A tryptophan that follows a lysine along a strand is the landmark of this site on the target, a DUF4440 domain-containing protein from Heligmosomidae. The binder is a 68-residue, three-helix miniprotein. All structures and binding verdicts here come from computation, and none from experiment.

Target sequence: METFYSSGNIDKLIEYYHPDAVSVDKGRNIAYGIQGIKQMYSKYFGAYGPTKFEVTDEKYQGTEDYLVLHCRCKMESKIQGAEDVRIVSIWKKHDGKWLVYHEEYSDAT

Starting binder: MSEETMKKLRRIVENYAEAFLAAKSDEEREQLFEAAKEAIEENAESGDEAQIGFHIAYQLMGLYSYVQ

Predicted complex (target, then binder):
């Protein structure tokens, strides 16, 4: 069940996504576009609850109009337990604003 | 865009997200989130960096949201 607070955060978060964005949770789900990504985050907010994050190994590469972020993220959820993932995010400058154009999550093991 | 600045911004947001997780009220969580945004603005060297910083704040603190 989602709270008022969680719902409001999803709406603000999705403002940073490109209209054509794709988000891939490797082996689990592929979310296409704003509506698909919003649905994916709604599911994940509910499923994970309070979660501690530790991001390491950040690497930023890019050009004037594209930014690629690689990182490793250790997640400790009270509901789902510990997970260790690798994240790739691609940001594209769109009408003067940086938006997430692609992201992928994979198990780091 | 400066890699060192972006790493600094991410660390700032992670620290606020940790306090956000420990918060005991929605009012405290809102105050922490607003403080994180202010810290991002203070430490970003460009509007582009601030934009990415704000996204990180929504990602990390949104995923830290407490289910009641």
């Amino acid at each position: 069940m989602e709270t008022f607070y969680s719902s409001g955060n999803i709406d603000k978060l999705i403002e940073y996504y490109h209209p054509d964005a794709v988000s891939v949770d490797k082996g689990r789900n592929i979310a296409y576009g704003i509506q698909g990504i919003k649905q994916m985050y709604s599911k994940y907010f509910g499923a994970y609850g309070p979660t501690k994050f530790e991001v390491t190994d950040e690497k930023y590469q890019g050009t004037e109009d594209y930014l690629v972020l690689h990182c490793r993220c250790k997640m400790e959820s009270k509901i789902q337990g510990a997970e260790d993932v690798r994240i790739v995010s691609i940001w594209k400058k769109h009408d003067g604003k940086w938006l997430v154009y692609h992201e992928e999550y994979s198990d780091a093991t | 865009m400066s890699e060192e600045t972006m790493k600094k911004l991410r660390r700032i947001v992670e620290n606020y997200a940790e306090a956000f997780l420990a918060a005991k009220s929605d009012e405290e969580r809102e105050q922490l989130f607003e403080a994180a945004k202010e810290a991002i603005e203070e430490n970003a060297e460009s509007g582009d960096e601030a934009q990415i910083g704000f996204h990180i704040a929504y990602q990390l603190m949104g995923l830290y949201s407490y289910v009641q």

Mutations are always in the binder. Each variant is made from the running best, initially the starting binder, and compared with it.

## Variant 1

Binder K7 rests against target E58, F33 grazes target Y5, and I52 meets target W91. Which way do K7E, F33W and I52V shift affinity?

Prediction: Downward; affinity likely drops. No reliable pose emerges, and the starting binder stays. Charge repulsion at target E58 or a shorter reach toward W91 could be responsible, but neither is tested alone.

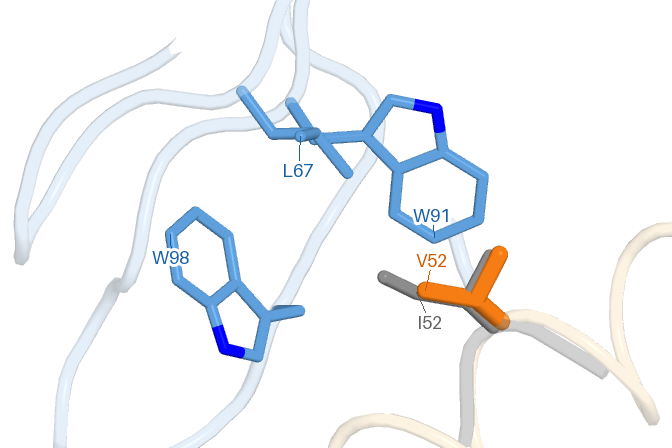
I52V near target L67, W91 and W98, overlaid on the earlier pose, with the old side chain gray, the new one orange and target residues blue. Each close-up shows one of several predicted models, with close polar atoms joined by dashes; a bond that most other predictions lack is treated as absent in the text.

## Variant 2

Binder Y58, on helix 3, lies against target K12, L13 and Y16. Is Y58R neutral for binding?

Prediction: No, it is likely detrimental, and is dropped. The binder's placement becomes uncertain. Arginine probably covers this patch less well than a ring and brings positive charge near target K12.

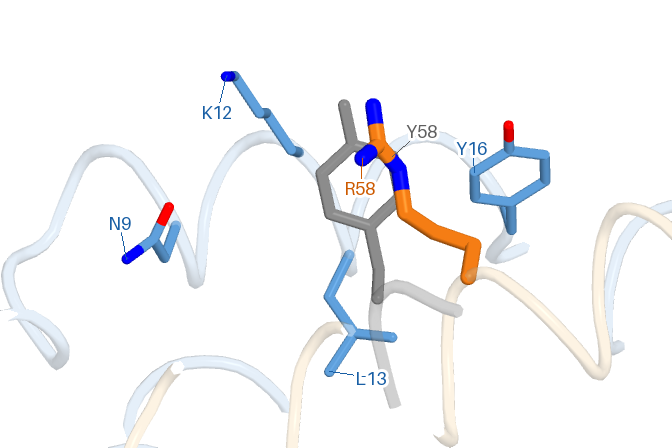
Y58R beside target N9, K12, L13 and Y16.

## Variant 3

Binder F20 contacts target Y5, Q59 touches target L13 and hydrogen-bonds to Y41, and Y64 meets target T51 and F53. What do F20A, Q59E and Y64F do to target engagement?

Prediction: Probably stronger engagement, making this the running best. Binder A20 has no lasting contact and E59 only light ones, but F64 nestles among target Y41, Y44, F45, Y48 and F53, with a backbone hydrogen bond to T51. Losing the hydroxyl may let the ring enter this aromatic pocket, though the credit cannot be divided among the mutations.

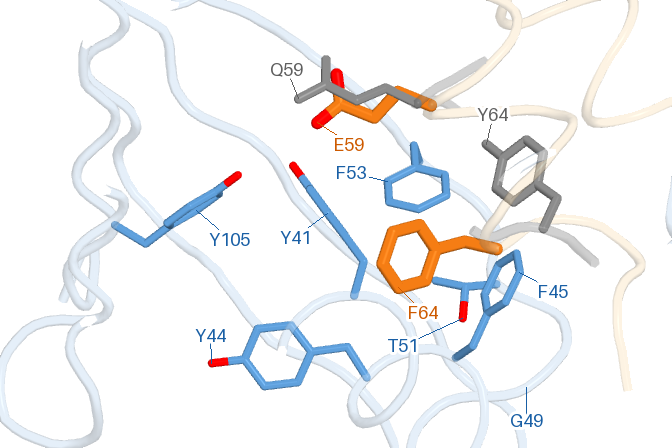
Y64F and Q59E with target Y41, Y44, F45, T51 and F53.

## Variant 4

Binder M6 leans on target Y60, F64 fills the aromatic pocket, and V67 touches target F45. In which direction do M6K, F64Y and V67I move affinity?

Prediction: Sharply downward; affinity likely falls a long way. The variant has no dependable pose and is discarded. Both a new charge beside target Y60 and a hydroxyl in the pocket are plausible causes.

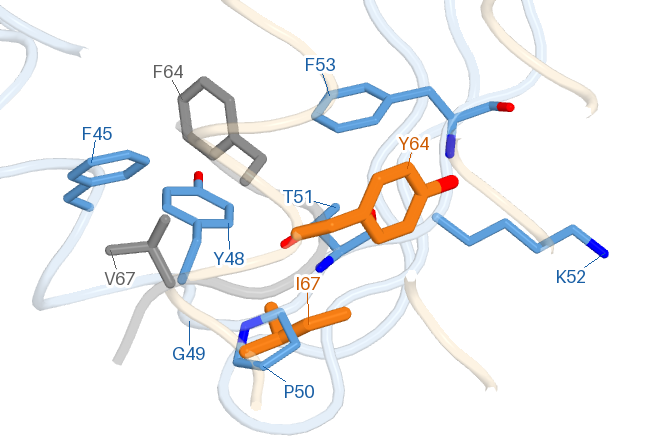
F64Y and V67I, overlaid on the earlier pose, near target F45, T51 and F53.

## Variant 5

Binder E3 touches target Y60, while F33 has no regular partner. Binder D48 forms a salt bridge with target K93 and a hydrogen bond with W98. Are E3V, F33L and D48Y neutral together?

Prediction: No, they are likely very detrimental, and are dropped. The complex is poorly defined. Tyrosine cannot replace aspartate's salt bridge, which may explain part of the loss.

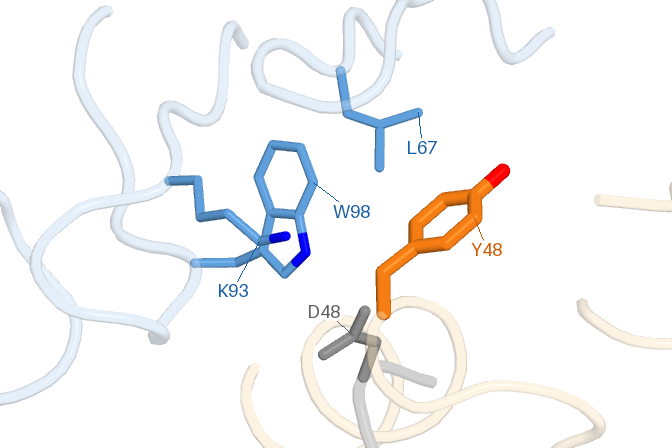
D48Y beside target L67, K93 and W98.

## Variant 6

Binder M6, on helix 1, contacts target Y60. What is the consequence of M6A alone?

Prediction: Probably much weaker engagement, so methionine stays. No convincing pose remains. Alanine is presumably too short to cover the target's ring, suggesting that this position needs nonpolar bulk.

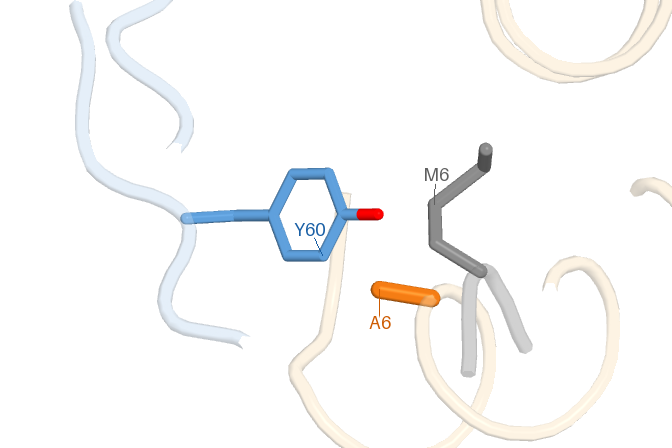
M6A opposite target Y60.

## Variant 7

Binder F33 lacks a stable contact, F64 occupies the pocket, and Y66 rests on target F4 and Y5. Where do F33I, F64Y and Y66E take affinity?

Prediction: Far downward; affinity likely drops steeply, and none is kept. The docking is unresolved. The pocket hydroxyl is again a suspect, alongside a new charge near the target's aromatic rings.

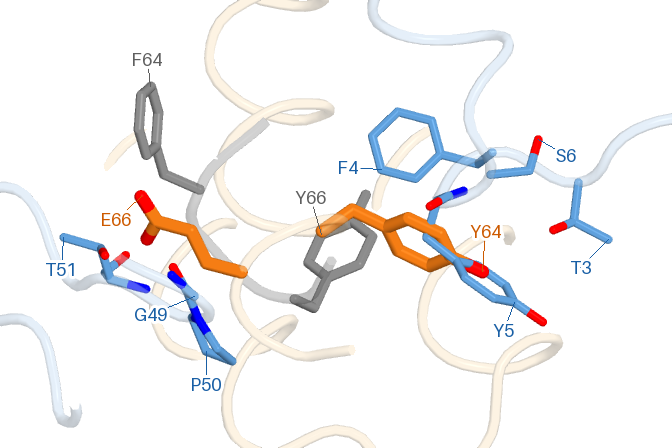
F64Y and Y66E, overlaid on the earlier pose, near target F4, Y5, P50 and T51.

## Variant 8

Binder E18, on helix 1, forms a salt bridge with target K52. Is E18L a neutral change?

Prediction: No, it is likely detrimental, so glutamate stays. Leucine still touches target K52, but nonpolar contact apparently fails to make up for the lost charge pair.

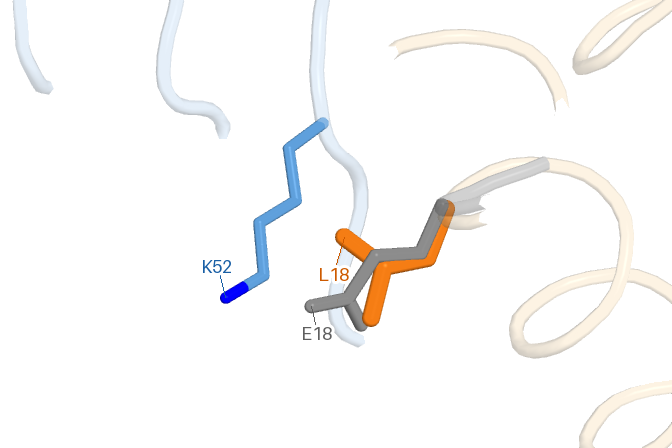
E18L beside target K52.

## Variant 9

Binder Y58 covers target K12, L13 and Y16, F64 sits in the pocket, and Y66 meets target F4 and Y5. How do Y58F, F64Y and Y66I affect engagement?

Prediction: Probably far weaker engagement, leaving the running best unchanged. No trustworthy pose appears. F64Y recurs in heavy losses, consistent with a pocket that disfavors the hydroxyl, although it always comes with other mutations.

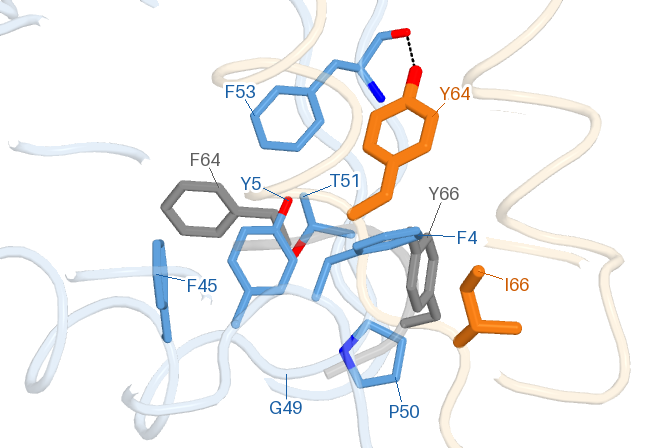
F64Y and Y66I with target F4, Y5, F45 and F53.

## Variant 10

Binder L21 lies along target P50, T51 and K52, E59 brushes target L13, Y41 and Y105, and Y66 contacts target F4 and Y5. Which way do L21R, E59D and Y66R shift affinity?

Prediction: Steeply downward; affinity likely drops greatly, and the variant is set aside. Its position on the target is uncertain. Arginine may be repelled by target K52, but the other mutations could also contribute.

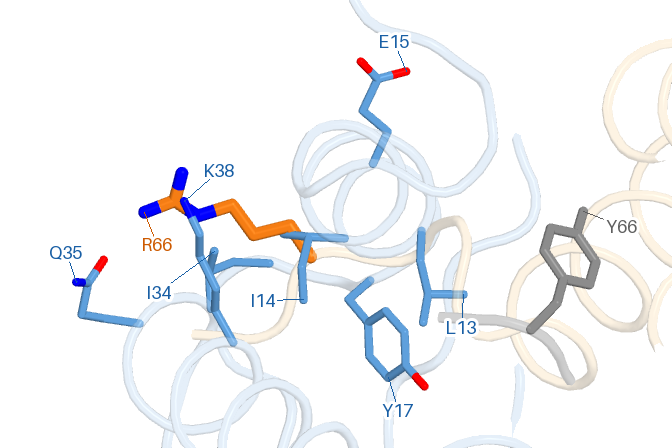
Y66R, overlaid on the earlier pose, with target L13, Y17, I34 and K38.

## Variant 11

Binder M6 touches target Y60, A22 has no consistent contact, and V67 meets target F45. Are M6L, A22K and V67P neutral for binding?

Prediction: No, they are likely beneficial, and all enter the running best. Binder L6 keeps the contact with target Y60, K22 has no regular partner, and P67 skims target P50. Elsewhere, binder R10 gains a salt bridge with target E58, M1 reaches target W98, and H55 reaches target V100. Leucine appears to supply the bulk that alanine lacks, but no single mutation can claim the gain.

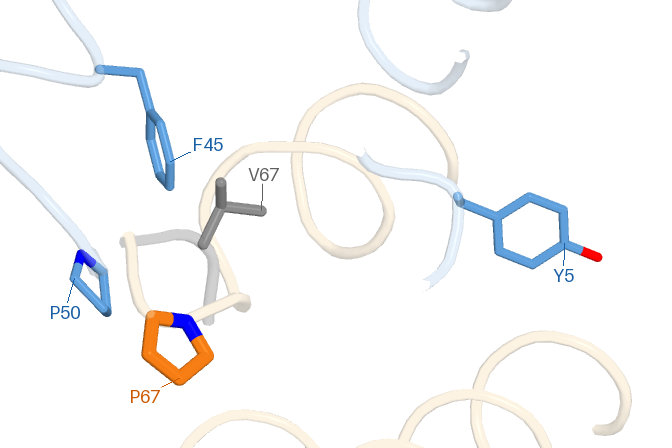
V67P near target Y5, F45 and P50.

## Variant 12

Binder E14 hydrogen-bonds to the backbone of target V55, G53 makes no lasting contact, and L63 rests against target Y41 and F45. What follows from E14I, G53A and L63V?

Prediction: Probably much weaker engagement, so none is retained. The pose is unreliable. Isoleucine's side chain cannot hydrogen-bond, and valine is shorter than leucine and less suited to a helix; either change could matter.

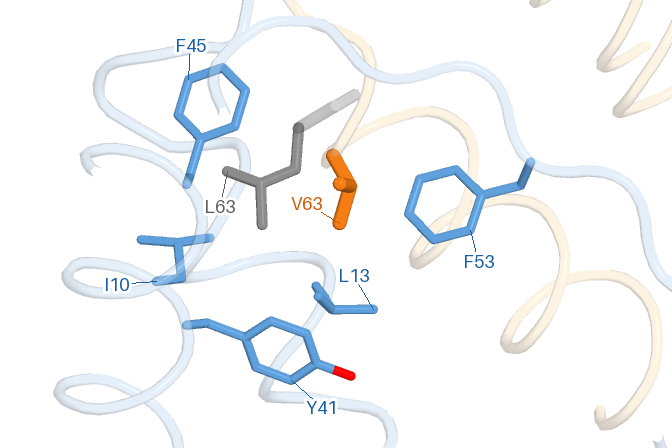
L63V, overlaid on the earlier pose, among target I10, L13, Y41, F45 and F53.

## Variant 13

Binder Y66, in the terminal loop, now only brushes target Y5, N9, F45 and P50. In which direction does Y66N move affinity?

Prediction: Neither direction; affinity is likely about the same, and the running best keeps tyrosine. Asparagine settles against target Y5. The large ring seems dispensable here, perhaps because its contacts are so light.

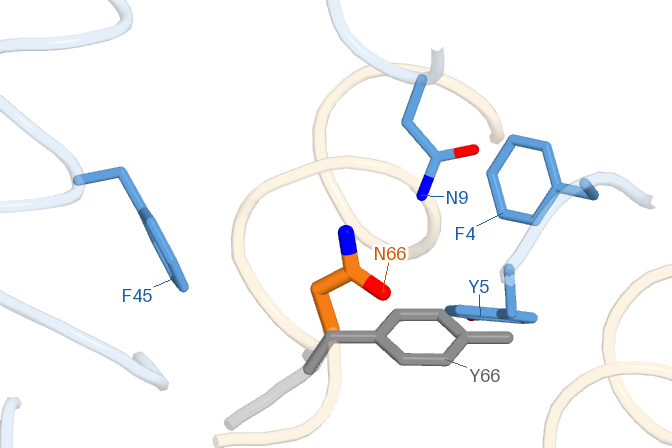
Y66N near target F4, Y5, N9 and F45.

## Variant 14

Binder L21, on helix 1, contacts target P50, T51 and K52. Is L21M neutral?

Prediction: No, it is likely detrimental, so leucine stays. Methionine touches the same residues, so the contacts do not explain the loss. Its greater flexibility may make it costlier to hold in place.

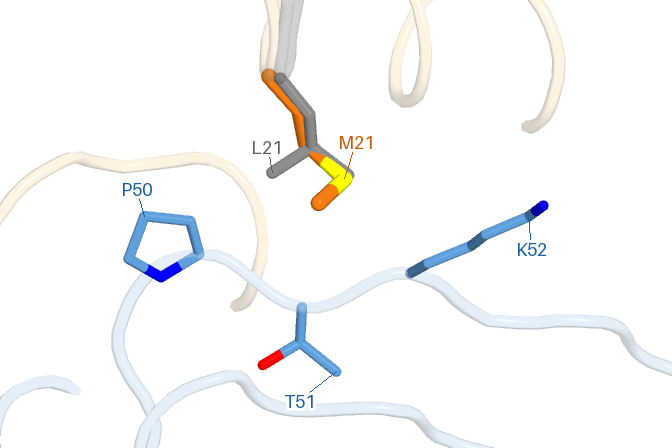
L21M against target P50, T51 and K52.

## Variant 15

Binder Q51, on helix 3, lies against target K97 and hydrogen-bonds to the backbone of W98. What does Q51L do to engagement?

Prediction: Probably far weaker engagement, and glutamine is kept. No clear binding arrangement survives. Leucine has no amide, so it likely leaves the target's backbone without a polar partner.

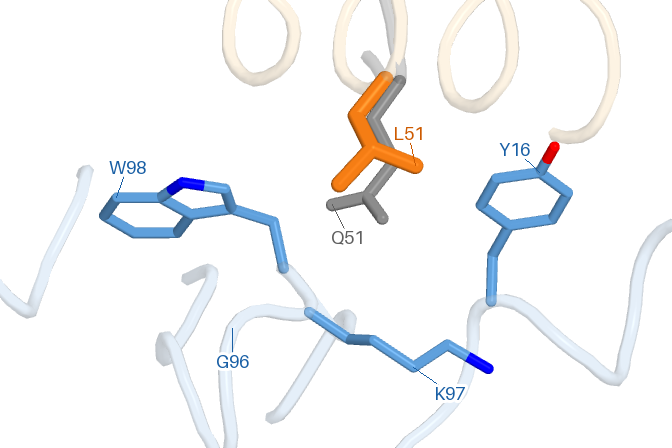
Q51L, overlaid on the earlier pose, near target Y16, G96, K97 and W98.

## Variant 16

Binder Q31, on helix 2, has no persistent contact with the target. Which way does Q31R shift affinity?

Prediction: Upward; affinity likely rises, and this becomes the running best. Arginine has no regular target partner either. Binder Q68 gains a hydrogen bond to the backbone of target G46, while binder H55 loses touch with target L13. Local contacts do not explain the gain, which may arise indirectly through the binder's fold.

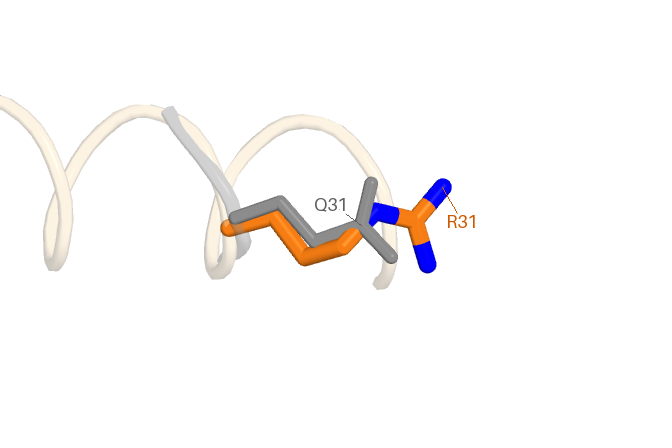
Q31R, with no target residue close enough to draw.

## Variant 17

Binder R10 touches target V55 and forms a salt bridge with E58. Binder Q51 hydrogen-bonds to the backbone of target G96 and W98, and F64 fills the aromatic pocket. Are R10H, Q51N and F64K neutral together?

Prediction: No, they are likely highly detrimental, and are dropped. Binder H10 loses the salt bridge, N51 keeps the bond to target W98 but not G96, and K64 retains only its backbone bond to target T51. Binder R29 and E30 newly reach target F4. Losing the pocket's ring may be the main cost, but it is not isolated.

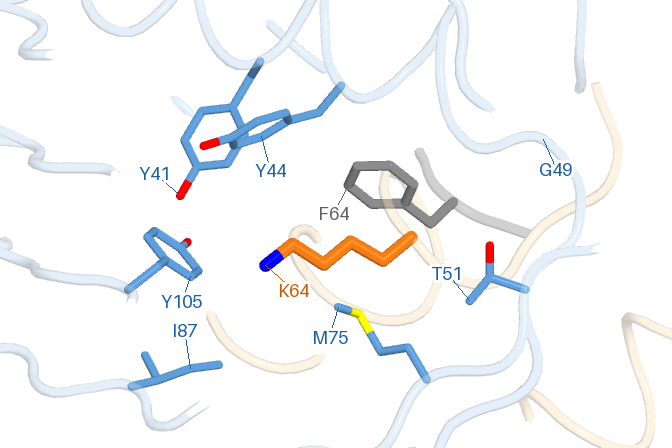
F64K near target Y41, Y44, G49 and T51.

## What the target wants

The overall best is variant 16, which carries M6L, F20A, A22K, Q31R, Q59E, Y64F and V67P. It is predicted to bind far better than the starting binder, with a confidently modelled interface.

Final binder: MSEETLKKLRRIVENYAEAALKAKSDEERERLFEAAKEAIEENAESGDEAQIGFHIAYELMGLFSYPQ

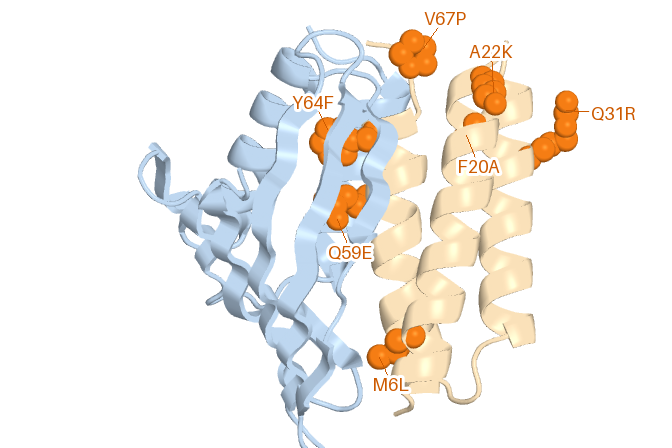
The final complex, with the target pale blue, the binder pale orange and side chains that differ from the start as orange spheres.

The predictions favor an interface carried by binder helices 1 and 3. Single mutations support a large nonpolar side chain at position 6 against target Y60, glutamate at 18 for target K52, and leucine at 21 beside target P50. They also favor glutamine at 51 for the backbone of target W98, and tyrosine over arginine at 58 against target K12, L13 and Y16.

Combined mutations, which are weaker evidence, favor phenylalanine at binder position 64 and leucine at 63 against target Y41 and F45. They are also consistent with keeping binder D48 for target K93, R10 for target E58, and E14 for the backbone of target V55. Away from the interface, arginine is favored at binder position 31, while position 66 tolerates asparagine.

The predictions argue against shrinking binder position 6 to alanine, putting a hydroxyl or charge at 64, and replacing salt bridges or hydrogen bonds to the target's backbone with purely nonpolar contact.